Designing a minibinder for a DUF3846 domain-containing protein

The target is a DUF3846 domain-containing protein.

Target sequence: MKLYEVGCIVKDVQPKNGEKISLEEAQALVDGYVELVHLNDDNILLCDEEGLLKHKPINTLATIQARGLGWKGSYLVGSVLFLKDKEF

Starting binder sequence: SKVEKAMDRFDKASFKVAKSLINARMSGGKDFDPKKVKKQRKDMLKEFKKAKKLLKSKDLTDDEREELKDYVKEFEEEYLPDLDAAINKFSQ

Predicted starting complex, target first:
């Protein structure tokens, strides 16, 4: 699974236990309460559900990647985690 | 719609730039091809200009026009500078 950070930064991340990331791990990575968005081909993303209210900056690569995977929203903000639906 | 189709073409072109930058980040720069990325950026800007021209169209609804205006502003002010900073970093 890949963590997209603001500034066009991408990192590989691994769950602590097995193939599934826990809610607590996901909340730590996105720095907030998790919103789940479904994408194409069993892809999902997790982001801060309050990111806009907290005025987090636009995540350019995450936005483009999500739209390339079928997301129809305007833009994503803050840190965004991309993974398969079975990994959460 | 014309806006939806123009945005789909732009999304596909920008996705190629994003994919090249992601691969470059994940490989520590090894998978960065400056000539390929330069062409991908040029193609992305071509599709962006086509989408931006739709702001002159009489056929847009008020909602379509406002959404497109916001997207054009964000691309020029946020997305392109971010992409260019990343491209420049790997081109050095």
């Amino acid at each position: 699974m890949k963590l997209y950070e603001v500034g066009c930064i991408v990192k590989d991340v691994q769950p602590k236990n097995g193939e599934k990331i826990s809610l607590e791990e996901a909340q730590a990575l996105v720095d907030g309460y998790v919103e789940l968005v479904h994408l194409n081909d069993d892809n999902i993303l997790l982001c801060d559900e309050e990111g806009l209210l907290k005025h987090k900056p636009i995540n350019t690569l995450a936005t483009i990647q999500a739209r390339g995977l079928g997301w129809k929203g305007s833009y994503l903000v803050g840190s965004v985690l991309f993974l398969k639906d079975k990994e959460f | 719609s014309k806006v939806e189709k123009a945005m789909d073409r732009f999304d596909k072109a920008s996705f190629k730039v994003a994919k090249s930058l992601i691969n470059a980040r994940m490989s520590g720069g090894k998978d960065f091809d400056p000539k390929k990325v330069k062409k991908q950026r040029k193609d992305m800007l071509k599709e962006f200009k086509k989408a931006k021209k739709l702001l002159k169209s009489k056929d847009l609804t008020d909602d379509e026009r406002e959404e497109l205006k916001d997207y054009v502003k964000e691309f020029e002010e946020e997305y392109l500078p971010d992409l260019d900073a990343a491209i420049n970093k790997f081109s050095q």

All structures and outcomes here are computed predictions rather than measurements, and real binding may differ.

The first trial, F15R, is predicted to weaken binding. F15, in the binder's first helix, lies against target Q65 and G68. Glycine leaves a patch of helix surface open, which probably suits a flat ring better than a flexible, charged arginine. The starting design stays.

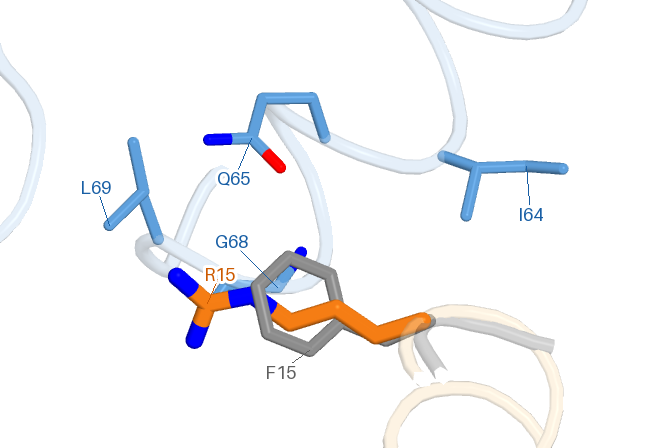
F15R beside target I64, Q65, G68 and L69, with the old side chain in gray, the new one in orange and target residues in blue. Each close-up shows one of several predicted models, with close polar atoms joined by dashes; only those that persist from model to model count as bonds in the text.

With D82T, in the binder's third helix, predicted affinity decreases sharply. D82 touches target T60 and hydrogen bonds to it, whereas the variant cannot be placed reliably. Threonine can also form hydrogen bonds, but its short, branched side chain may not offer the same geometry.

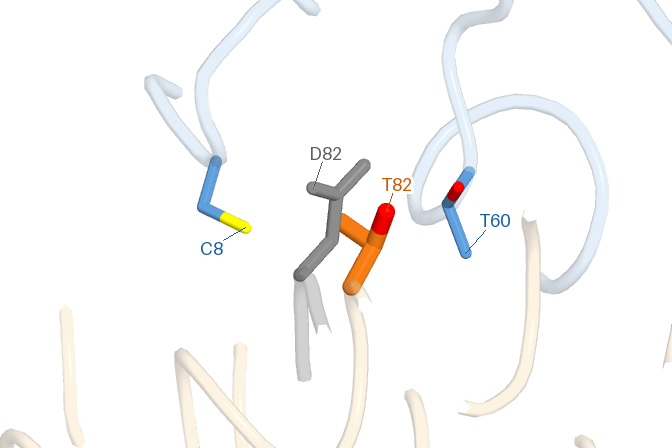
D82T with target C8 and T60.

The next trial, R25Y + A86F, is computed to be highly unfavorable. Both original residues meet target C8: R25 hydrogen bonds to its backbone from the first helix, and A86 rests against it from the third. Aromatic rings might crowd this loop, though neither replacement can be blamed alone.

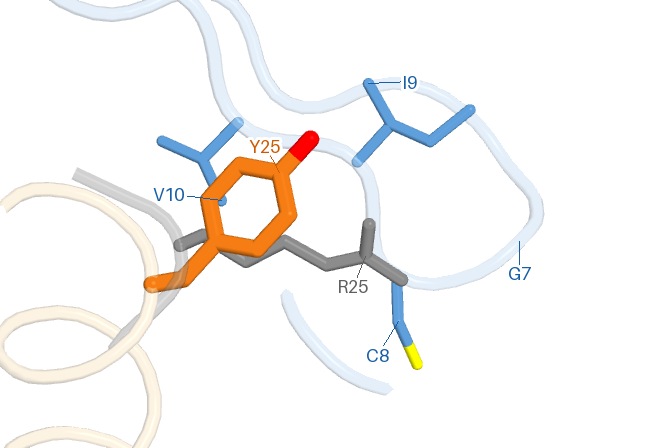
R25Y with target G7, C8, I9 and V10.

A18W is predicted to weaken binding greatly. The small A18 in the first helix sits against target I64, and with tryptophan there is no dependable model of the complex. The helices likely approach too closely here to admit so large a ring.

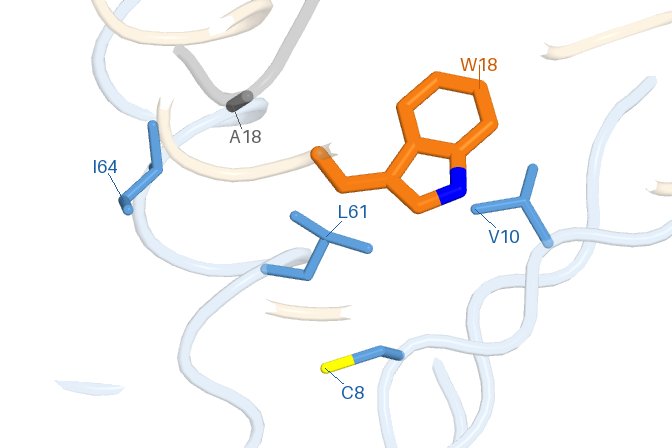
A18W among target C8, V10, L61 and I64.

Combining S14Y + A18T + Y79I decreases predicted affinity steeply. Binder S14 only grazes target I64, A18 sits against that same residue, and Y79 in the third helix contacts target I58 and T60. Extra bulk around I64 is one possible cause, but the new contacts are uncertain and the effects cannot be separated.

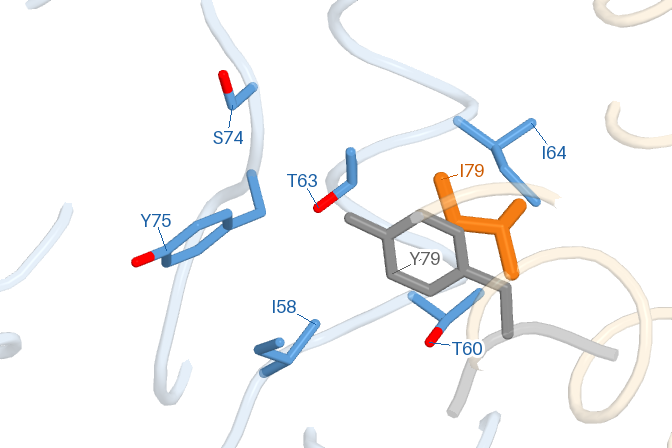
Y79I with target I58, T60, T63, I64 and Y75.

With M26L, predicted affinity increases. In the first helix, M26 touches V10 and D12 on a target strand, while leucine keeps V10 and trades D12 for target K2 and K11. Its compact hydrophobic shape may fit better against the valine and the hydrocarbon stems of the lysines. This becomes the best design so far.

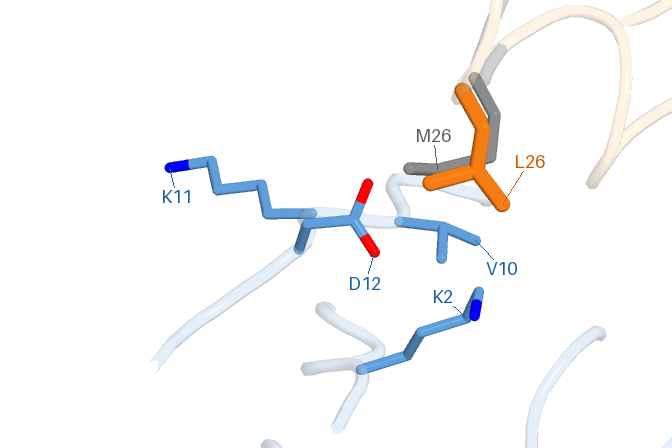
M26L with target K2, V10, K11 and D12.

Added to that design, D82L is computed to be strongly unfavorable. Leucine's side chain cannot make the hydrogen bond that D82 forms with target T60, and its placement is unclear. Together with the threonine result, this suggests that the position needs a suitably placed polar group. D82 stays.

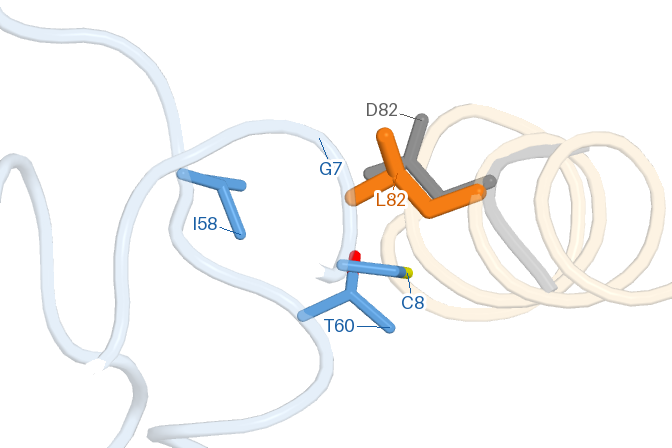
D82L, laid onto the earlier design's pose, with target G7, C8, I58 and T60.

Y79H is predicted to strengthen binding. Where tyrosine leans on target I58 and T60, histidine contacts T60 and T63 and adds a hydrogen bond to T60. Binder E74 also gains a salt bridge with target R67. A smaller polar ring seems well matched to these threonines, and H79 is carried forward alongside L26.

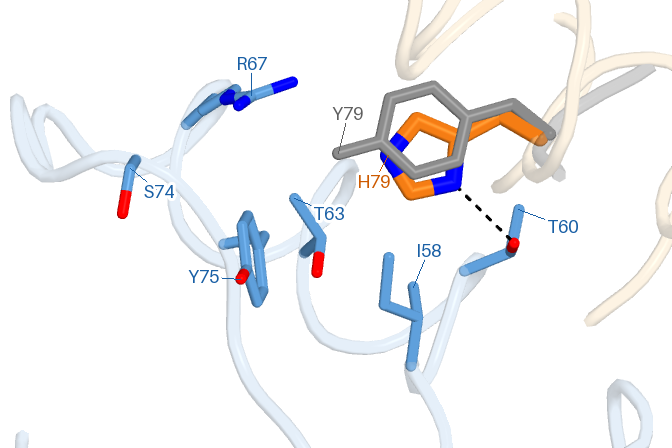
Y79H with target I58, T60, T63 and R67.

At the same position, H79W decreases predicted affinity. Tryptophan spreads across target T60, T63, I64 and R67, and binder Y71 picks up a hydrogen bond to R67, but the hydrogen bond from position 79 to T60 disappears. That bond may be worth more than the broader contact. H79 is kept.

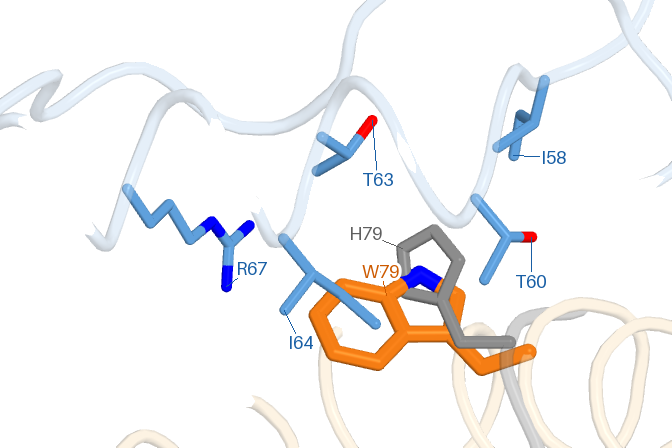
H79W with target T60, T63, I64 and R67.

The pair D11L + L26H is predicted to weaken binding severely. Binder D11, in the first helix, lies against target R67, and L26 against target K2, V10 and K11. The trial removes a negative charge beside the arginine and puts a polar ring by the valine. Either could hurt, and the modelled complex is too uncertain to say which.

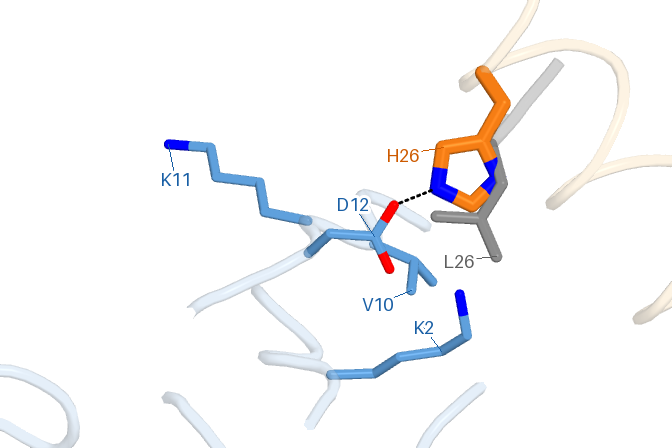
L26H with target K2, V10, K11 and D12.

L21N brings a large decrease in predicted affinity. Binder L21, in the first helix, makes a hydrophobic contact with target L61, while the variant has no clear placement. Asparagine is polar and a poorer helix former, so it may disturb that contact or the binder's own helix.

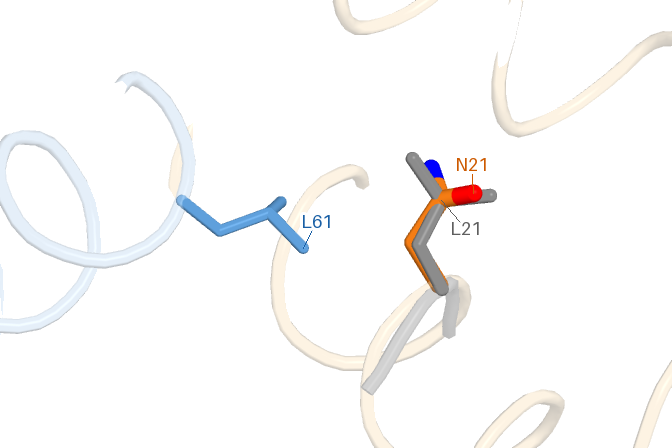
L21N beside target L61.

D8E + H79Y + D82P is computed to be very unfavorable. Beforehand, D8 in the first helix forms a salt bridge with target K72, and H79 and D82 both hydrogen bond to target T60. The new contacts are unresolved. Undoing the earlier gain at position 79 and putting proline in a helix are both plausible costs, while the effect of D8E alone is unknown.

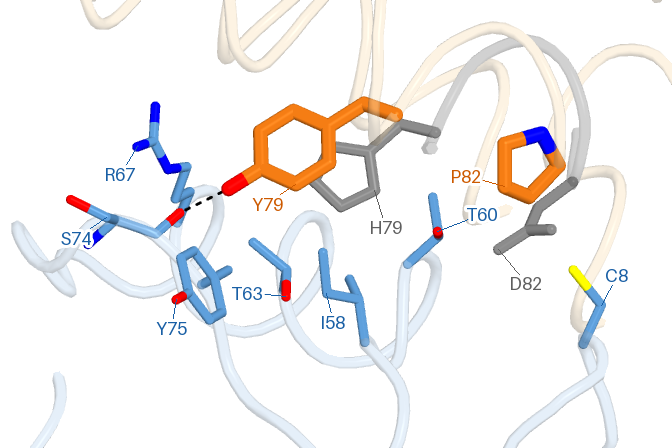
H79Y + D82P with target C8, I58, T60 and T63.

Predicted affinity increases with F15Y + K19Q, both in the first helix. Tyrosine preserves the ring's contacts with target Q65 and G68 and also reaches I64. K19 has no consistent partner on the target, whereas Q19 hydrogen bonds to Q65. Either gain could explain the result, and both replacements join the best design so far.

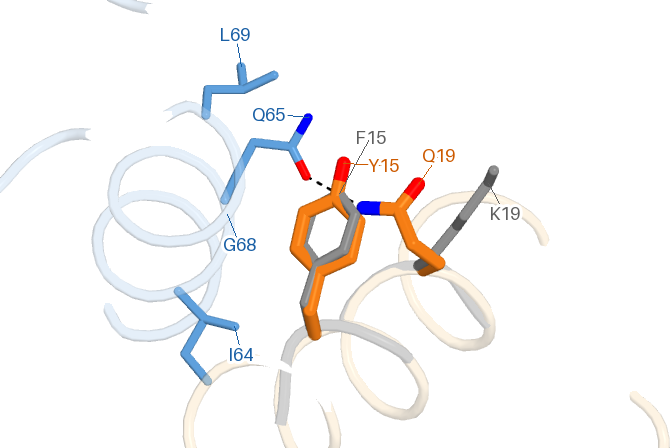
F15Y + K19Q with target I64, Q65, G68 and L69.

R25V + H79F + D82Q is predicted to weaken binding greatly. Valine touches target V10, giving up arginine's contact with I9 and its hydrogen bond to the C8 backbone. Phenylalanine meets target T60, T63, I64 and Y75 but loses the hydrogen bond to T60, while glutamine bonds to both the side chain and backbone of T60. The loss at position 79 echoes the tryptophan trial, though this combination does not isolate it.

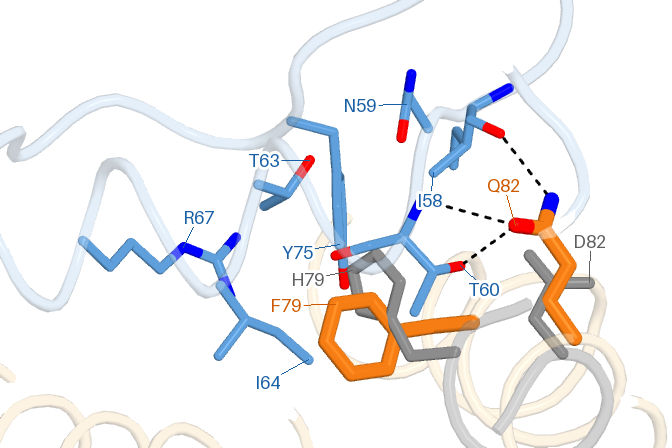
H79F + D82Q with target T60, T63, I64 and Y75.

The combination F10M + R25I + E78Q is computed to be favorable. Binder position 10 makes no lasting target contact before or after, and position 78, in the third helix, touches target I58 either way. I25 rests on target V10 in place of arginine's contacts with C8 and I9, and binder L21 loses touch with target L61. These contacts do not clearly explain the gain, but they show that the design can do without the hydrogen bond to C8. All three replacements are kept.

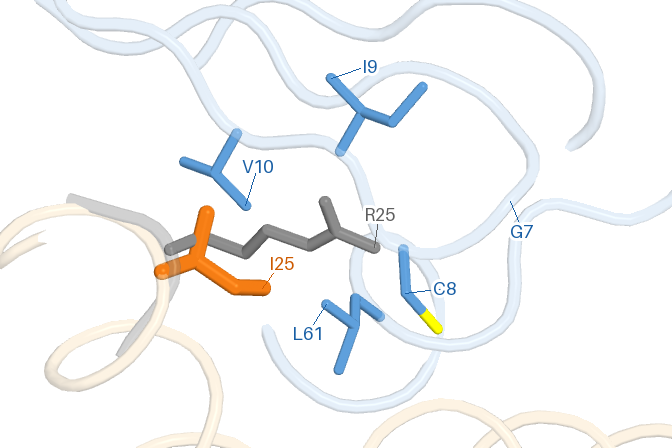
R25I with target C8, I9, V10 and L61.

D82H leaves predicted affinity essentially unchanged. Like aspartate, histidine touches target T60 and hydrogen bonds to it, which suggests that this interaction matters more than a negative charge. The best design so far retains D82.

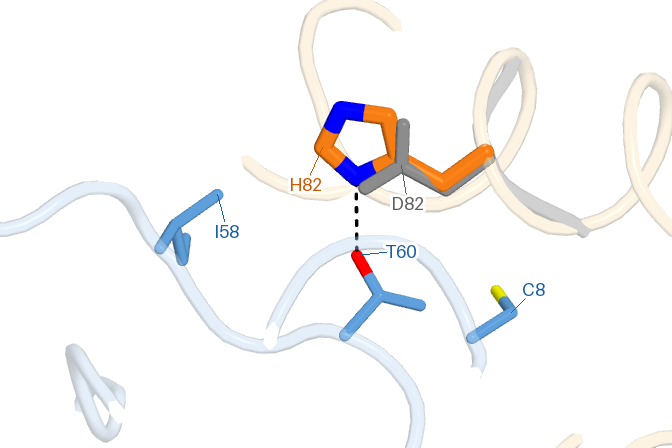
D82H with target C8, I58 and T60.

The best design overall carries F10M + F15Y + K19Q + R25I + M26L + E78Q + Y79H. Its predicted affinity is far higher than that of the starting design, and its interface is modelled with confidence.

Final binder sequence: SKVEKAMDRMDKASYKVAQSLINAILSGGKDFDPKKVKKQRKDMLKEFKKAKKLLKSKDLTDDEREELKDYVKEFEEQHLPDLDAAINKFSQ

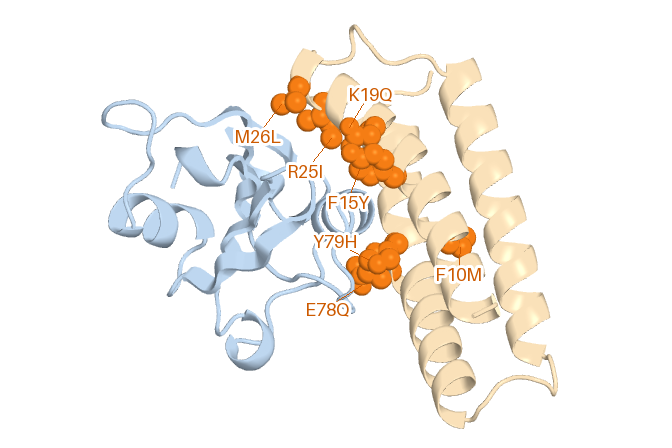
The whole final complex, with the target in pale blue, the binder in pale orange and side chains that differ from the start as orange spheres.

For this target, the predictions favor two binder helices that combine close hydrophobic packing with well-placed hydrogen bonds. On the first helix, that means an aromatic ring at position 15 over target Q65 and G68, a small residue at 18 against I64, and aliphatic side chains at 22, 25 and 26 around V10, with leucine preferred to methionine at 26. Glutamine at 19 offers a hydrogen bond to target Q65, although its benefit is not tested alone.

On the third helix, the predictions favor hydrogen bonds to target T60 from histidine at 79 and from aspartate or histidine at 82. Around them, binder L83 covers target T60 and I64, Q78 meets target I58, A86 meets target C8, and E74 pairs with target R67. The choices to avoid, judging by single replacements, are arginine at 15, tryptophan at 18, asparagine at 21, the larger tyrosine or tryptophan rings at 79, and threonine or leucine at 82.